# Mutating a nanobody at its interface with SepF

The target was the cell division protein SepF from Propionibacteriaceae.

Target sequence: MTQPRNIVVFHPTSYRESRAVGEHFRAGDVVVLDLTAMDAEPMHRLVDFVSGLVFGLQGNIDRVSAYVLVLAPPGVTAIDDVEHLTGSFYNQS

Starting nanobody: QLQLVESGGGLVQAGGSMRLSCAASRNILLADVGWHRQAPGKQRELVAKIEFRKINYADSVKGRFTISRDNTKNTVYLQMNSLKVEDTAVYYCAARDKRDSYTYWGQGTQVTVSS

Modelled complex:
């Protein structure tokens, strides 16, 4: 039985939010990660963490704007729909 | 701080194919990436770039060259098909994180196309 998935948006200011990001992704949520407010060093650490997390859980990670990443869990069968979902939130014409 | 290392260059006959690789020293998921080339006596010119999801090619290589990236390997590729003698140049990998004001460059790899 497939649980309904949520889309959770984070606007982290520090690396401390990495745990909450990981918990949501493990729970099967699509995570939108807006890194705009982070300094470069903690941003790189968080990107490395989420890249490893997504790989380990067989998900996908994609950049949808200059500083926004989408973490898609495994079983997101409408992968093209991830772009539609994030496009409606962060559409830039 | 970001280091880029090109590989895959060498000697190839006209009409042939070659694939260049560019290994990045750290995660480049947020970087825009590209390939440039410089033939002897000429200015360095853009060959191909990926900016977010937009790909651009120089007119001289459209239909023959394909840029791609593998973010899990922190690697950028340039597939070069139907090579011509005028494609002879040193090819440079470039990456730019917009948070840094600078473009990072590799040391280049020589591609020589013989007739």

Residues are numbered sequentially along each chain, without an antibody numbering scheme. All structures and binding effects were computed estimates, and none was measured.

The site comprised a target helix bearing M43, H44, V47, D48 and S51, strands bearing I61, R63, V64, S65 and L69, and loop residues including L35, M38 and Y67. The nanobody met it with all three binding loops, CDR1 to CDR3. Each step mutated the template, meaning the best design so far.

## Step 1: N to K at position 27

For N to K at position 27, the predicted verdict was strongly unfavorable. In CDR1, N27 had hydrogen-bonded to target D48 and S51. Lysine may have been too long to replace those bonds, but the variant could not be placed reliably on the target.

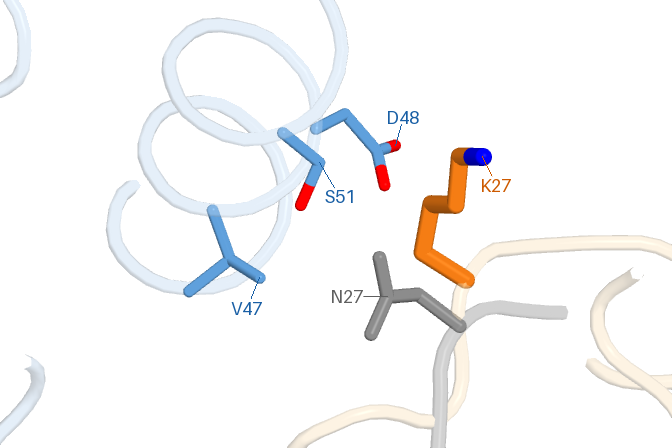
N to K at position 27, with the old side chain gray, the new one orange, and target V47, D48 and S51 blue. Each close-up shows one of several predicted models, with close polar atoms joined by dashes; the text goes by what most predictions agree on, which may be fewer bonds.

## Step 2: A to Y at position 31

When A to Y at position 31 entered the template, predicted binding improved. Alanine had only grazed target R63, whereas tyrosine packed against target H44, plausibly because its ring could reach the helix. Binder R26 and D97 gained polar contacts, while R53 and R99 lost some contacts. This variant became the template.

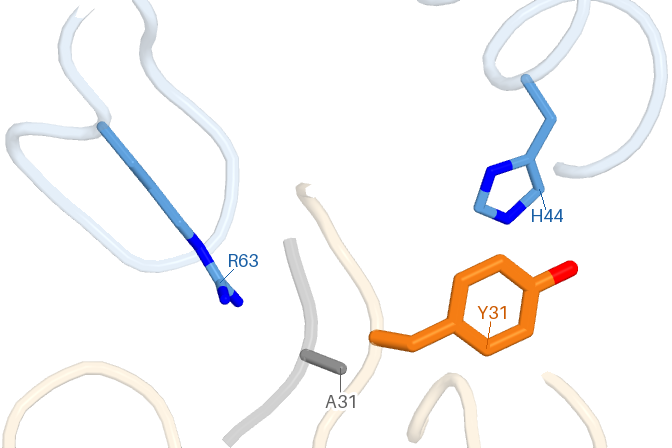
A to Y at position 31, with target H44 and R63.

## Step 3: R to H at position 26

With R to H at position 26, binding was expected to stay about the same. This CDR1 arginine had formed a salt bridge with target D48, and histidine found no lasting partner, so the bridge appeared dispensable.

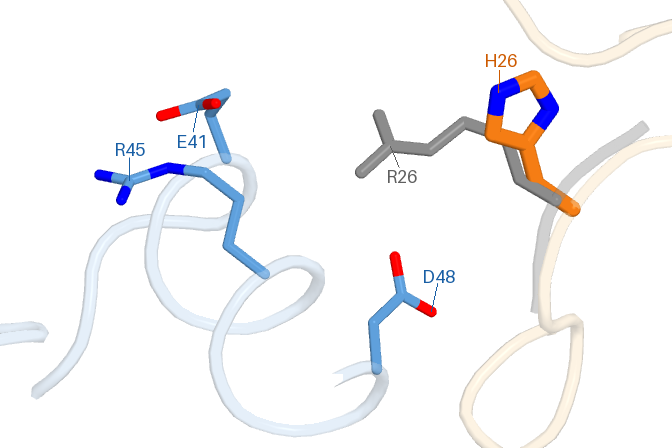
R to H at position 26, with target E41, R45 and D48.

## Step 4: R to Y at position 26, L to Q at position 29

These two mutations gave a much poorer predicted binder, with no dependable pose. Binder R26 had paired with target D48, and L29 had rested on target V47, I61 and L69. A polar amide probably suited that hydrophobic patch badly, although neither mutation was tested alone.

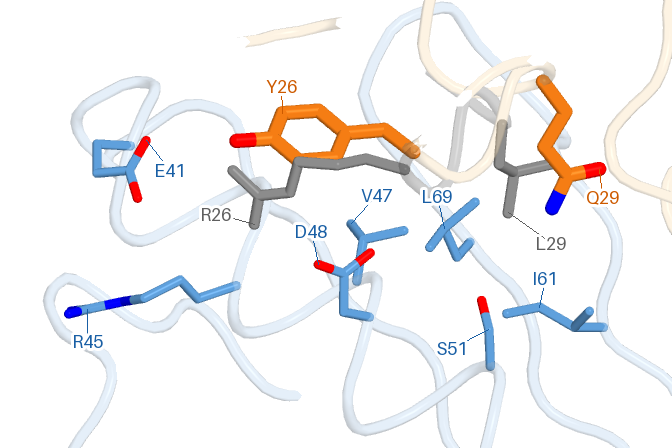
R to Y at position 26 and L to Q at position 29, overlaid on the earlier pose, with target V47, D48, I61 and L69.

## Step 5: L to M at position 30

The computed verdict on L to M at position 30 was neutral. The CDR1 leucine had packed against target M43, V47, R63 and L69. Methionine kept these and added L35 and Y67, yet either hydrophobic side chain apparently sufficed, and leucine stayed.

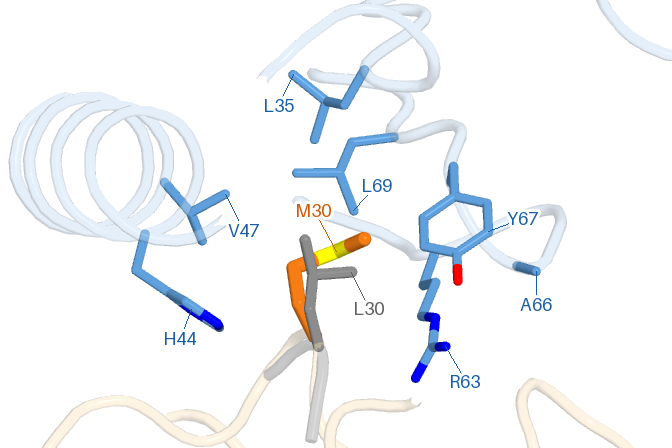
L to M at position 30, with target L35, V47, R63, Y67 and L69.

## Step 6: N to Y at position 27

When N to Y at position 27 was introduced, predicted binding held steady. A hydrogen bond to target S51 gave way to packing against S51 and G52, perhaps an even trade, while binder L29 lost touch with target V47. The template kept asparagine.

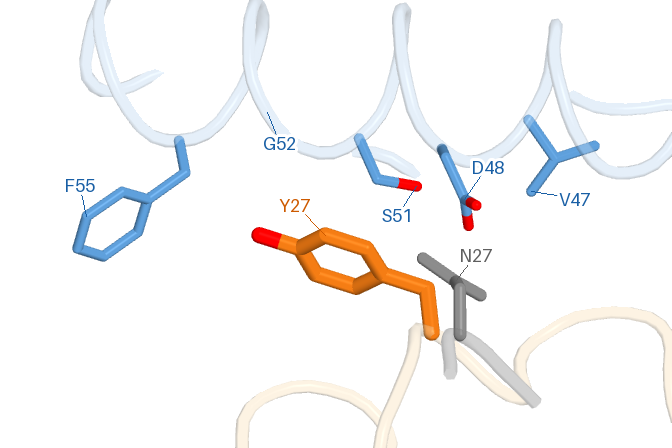
N to Y at position 27, with target D48, S51, G52 and F55.

## Step 7: F to G at position 52, K to Y at position 98

With both mutations present, binding was expected to change little. In CDR2, glycine surrendered phenylalanine's packing against target R63, V64 and S65. In CDR3, tyrosine settled against target A66, whereas lysine had merely brushed Y67. Loss and gain may have cancelled, and neither mutation was kept.

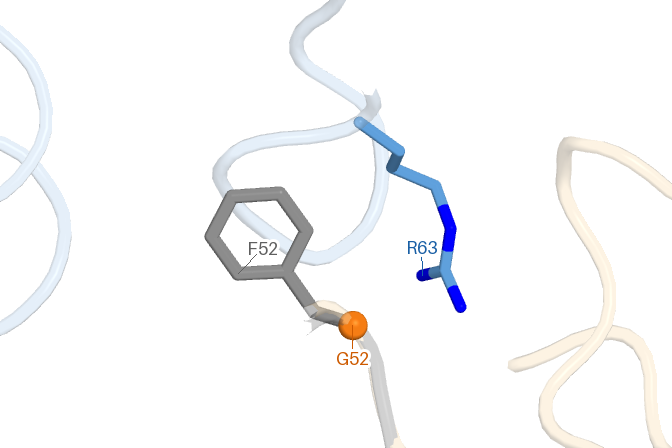
F to G at position 52, with the old binder overlaid on the new pose beside target R63.

## Step 8: Y to H at position 31, R to L at position 99

This pair made a poorer predicted binder. Histidine lost tyrosine's contact with target H44. In CDR3, R99 had hydrogen-bonded to the backbone of target L35, T36 and M38; leucine, whose side chain cannot do so, lay against A40, M43 and Y67. Either loss could have mattered.

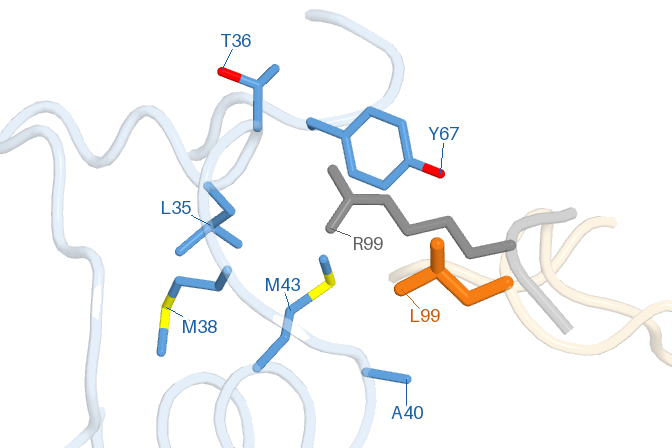
R to L at position 99, with target L35, T36, M38, A40, M43 and Y67.

## Step 9: R to Q at position 53

For R to Q at position 53, the predicted verdict was neutral. The CDR2 arginine had only skimmed target R63 and V64, and glutamine made no stable contact, so there was apparently little to lose. The template was unchanged.

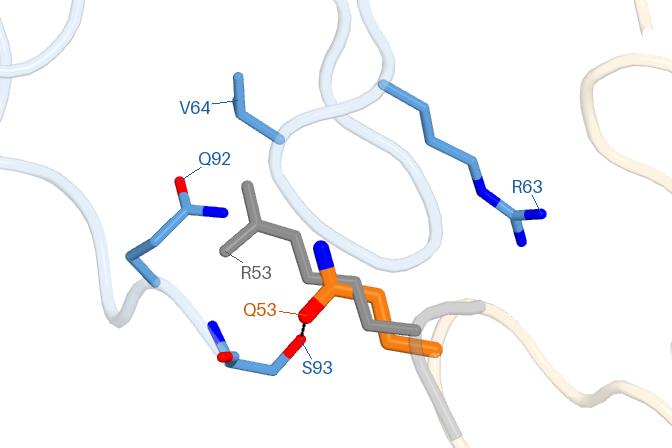
R to Q at position 53, with target R63, V64, Q92 and S93.

## Step 10: Y to M at position 31, R to G at position 53

When these mutations entered together, predicted binding declined. Position 31 exchanged packing against target H44 for a backbone hydrogen bond to R63, and position 53 lost its faint contacts. Binder R26 and D97 also released the target helix. Removing the ring was a plausible cause, though glycine could have contributed.

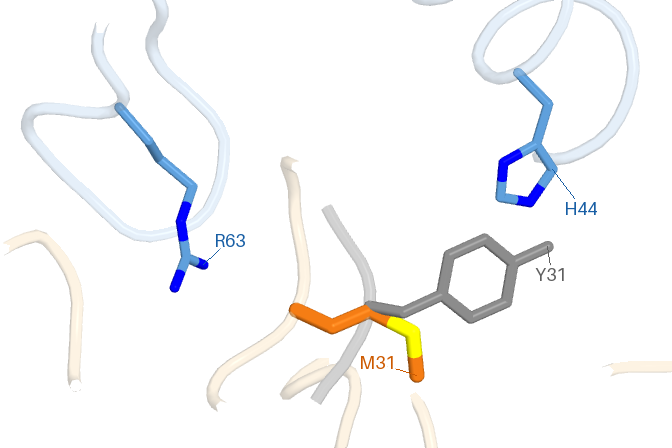
Y to M at position 31, with target H44 and R63.

## Step 11: D to G at position 32

With D to G at position 32, binding was expected to remain similar. In this template the CDR1 aspartate scarcely reached target R63, which may explain why glycine's lack of contact cost little. Aspartate was retained.

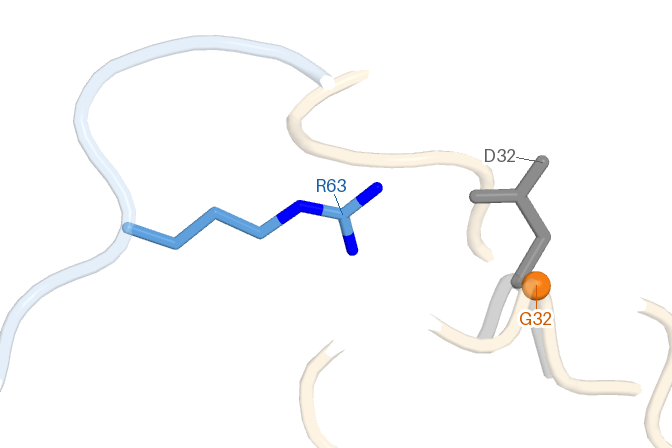
D to G at position 32, with target R63.

## Step 12: F to V at position 52, R to D at position 53

These CDR2 mutations yielded a better predicted binder, and both joined the template. Valine covered target R63, V64 and S65 as phenylalanine had. Aspartate, replacing a marginal arginine, had no steady partner but may have eased repulsion near target R63. Binder R99 also regained contacts with target M43 and Y67. Neither mutation could be credited alone.

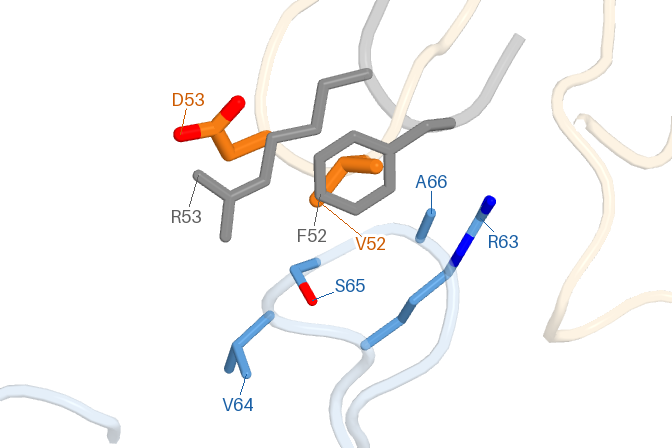
F to V at position 52 and R to D at position 53, with target R63, V64, S65 and A66.

## Step 13: D to L at position 97

The computed verdict on D to L at position 97 was strongly favorable. The CDR3 aspartate had packed against and hydrogen-bonded to target Y67, while leucine only brushed M43, H44 and Y67. Contacts therefore did not explain the gain; removing a charge beside a largely hydrophobic surface may have lowered the cost of shedding water. Leucine was carried forward.

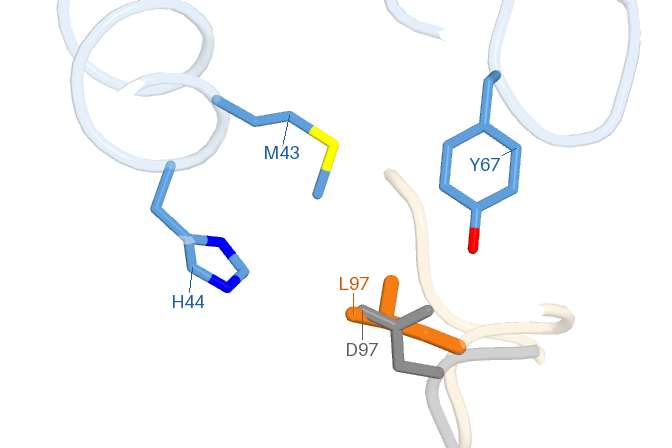
D to L at position 97, with target M43, H44 and Y67.

## Step 14: D to S at position 32, R to L at position 99

When this pair was introduced, predicted binding fell sharply, and no reliable pose emerged. In the template, D32 now formed a salt bridge with target R63, and R99 hydrogen-bonded to the backbone of target M38. Neither new side chain could supply the same interaction.

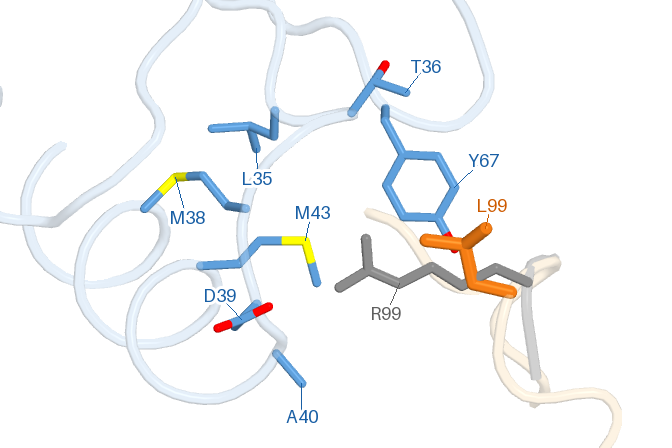
R to L at position 99, overlaid on the earlier pose, with target M38, M43 and Y67.

## Step 15: D to Q at position 32, R to L at position 99

With these mutations, binding was expected to weaken greatly, and placement was again uncertain. Glutamine was longer than serine but equally lacked a charge to pair with target R63. Because binder R99 was also replaced, the two effects could not be separated.

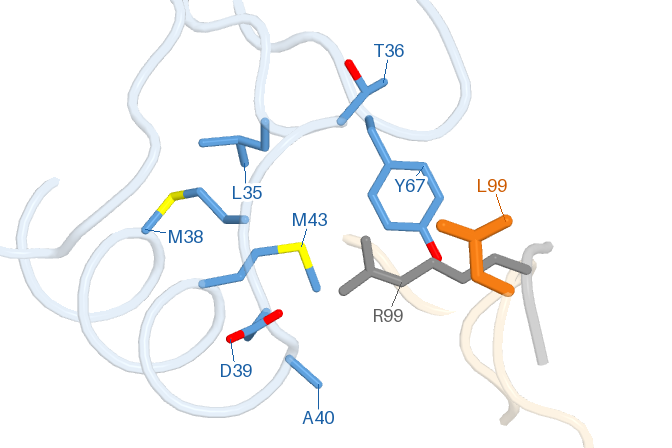
R to L at position 99, with target M38, A40, M43 and Y67.

## Step 16: N to S at position 27

N to S at position 27 made a far poorer predicted binder. Asparagine's hydrogen bond to target S51 disappeared, and serine, presumably too short, only grazed V47, D48 and S51. A renewed salt bridge from binder R26 to target D48 did not compensate.

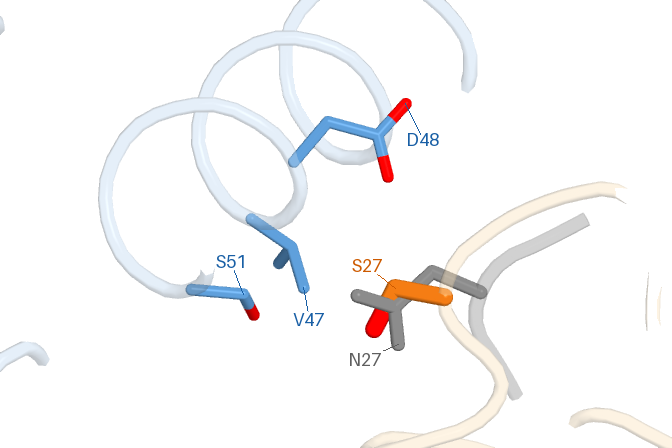
N to S at position 27, with target V47, D48 and S51.

## Step 17: R to F at position 26, D to S at position 32

For this pair, the predicted verdict was strongly unfavorable. Phenylalanine lost arginine's hydrogen bond and packing with target H44, and binder Y31 also left that residue. Serine gave up the salt bridge to target R63. Any of these losses could have contributed.

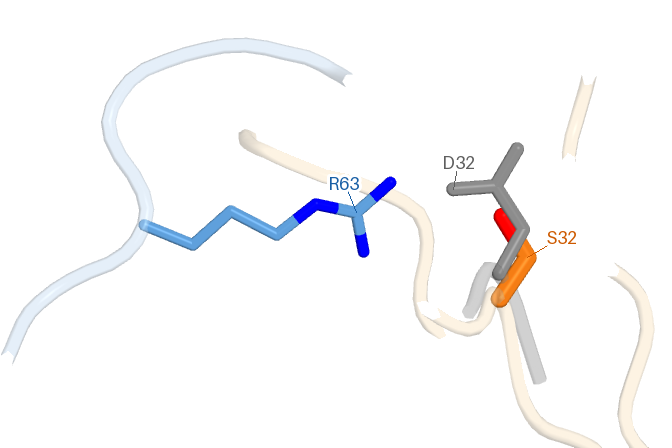
D to S at position 32, with target R63.

## Step 18: L to Y at position 29

When L to Y at position 29 was introduced, predicted binding declined. Tyrosine kept leucine's contacts with target V47, I61 and L69 and added S51, but binder N27 traded its hydrogen bond to S51 for one to target D48. The ring may have crowded its neighbor.

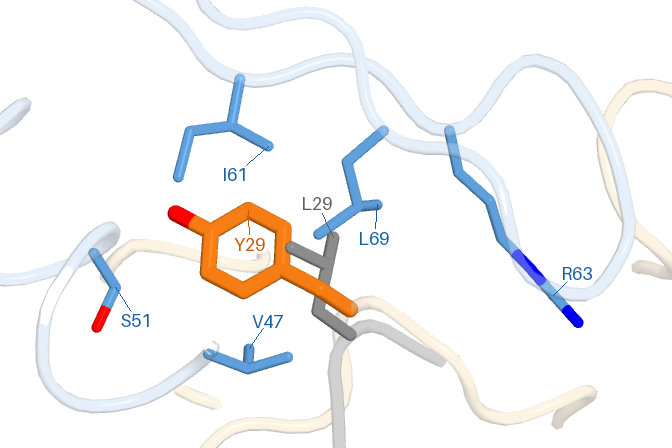
L to Y at position 29, with target V47, S51, I61 and L69.

## Step 19: L to K at position 97

With L to K at position 97, binding was expected to weaken greatly. Both side chains lightly touched target M43, H44 and Y67, but binder Y31 and R99 lost their packing against H44 and M43, respectively. Aspartate had also fared far worse than leucine, suggesting that neither charge suited this surface.

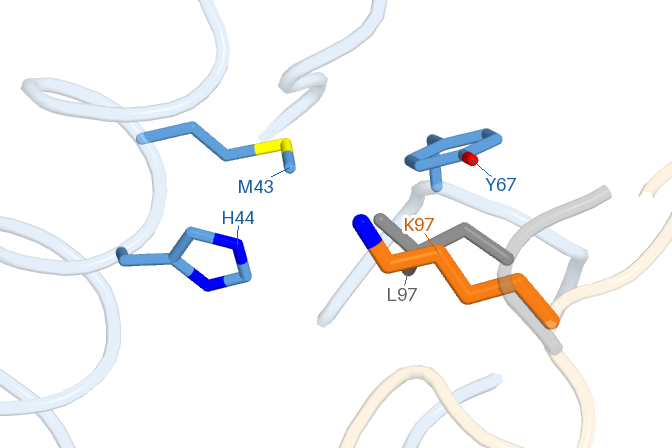
L to K at position 97, with target M43, H44 and Y67.

## The resulting design

The best design came from step 13 and carried A to Y at position 31, F to V at position 52, R to D at position 53 and D to L at position 97. It was predicted to bind far better than the start, with a confidently modelled interface.

Final sequence: QLQLVESGGGLVQAGGSMRLSCAASRNILLYDVGWHRQAPGKQRELVAKIEVDKINYADSVKGRFTISRDNTKNTVYLQMNSLKVEDTAVYYCAARLKRDSYTYWGQGTQVTVSS

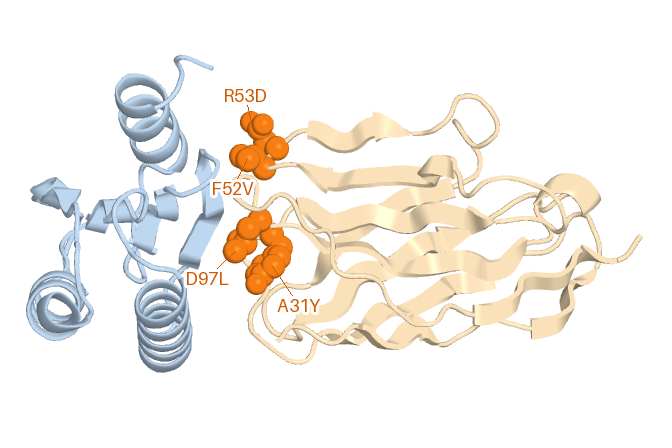
The final complex, with the target pale blue, the binder pale orange and side chains differing from the start as orange spheres.

The predictions favored a binder anchored by CDR1: leucine at position 29 and leucine or methionine at 30 on the hydrophobic patch, asparagine at 27 reaching target S51 (tyrosine was tolerated), and tyrosine at 31 against target H44. Elsewhere they favored uncharged leucine at 97 and the pairing of V52 with D53. Binder D32, facing target R63, and R99, bonding to the target backbone, seemed worth keeping, although that evidence came from combined mutations. The changes to avoid were lysine or serine at 27, tyrosine and probably glutamine at 29, and a charge at 97.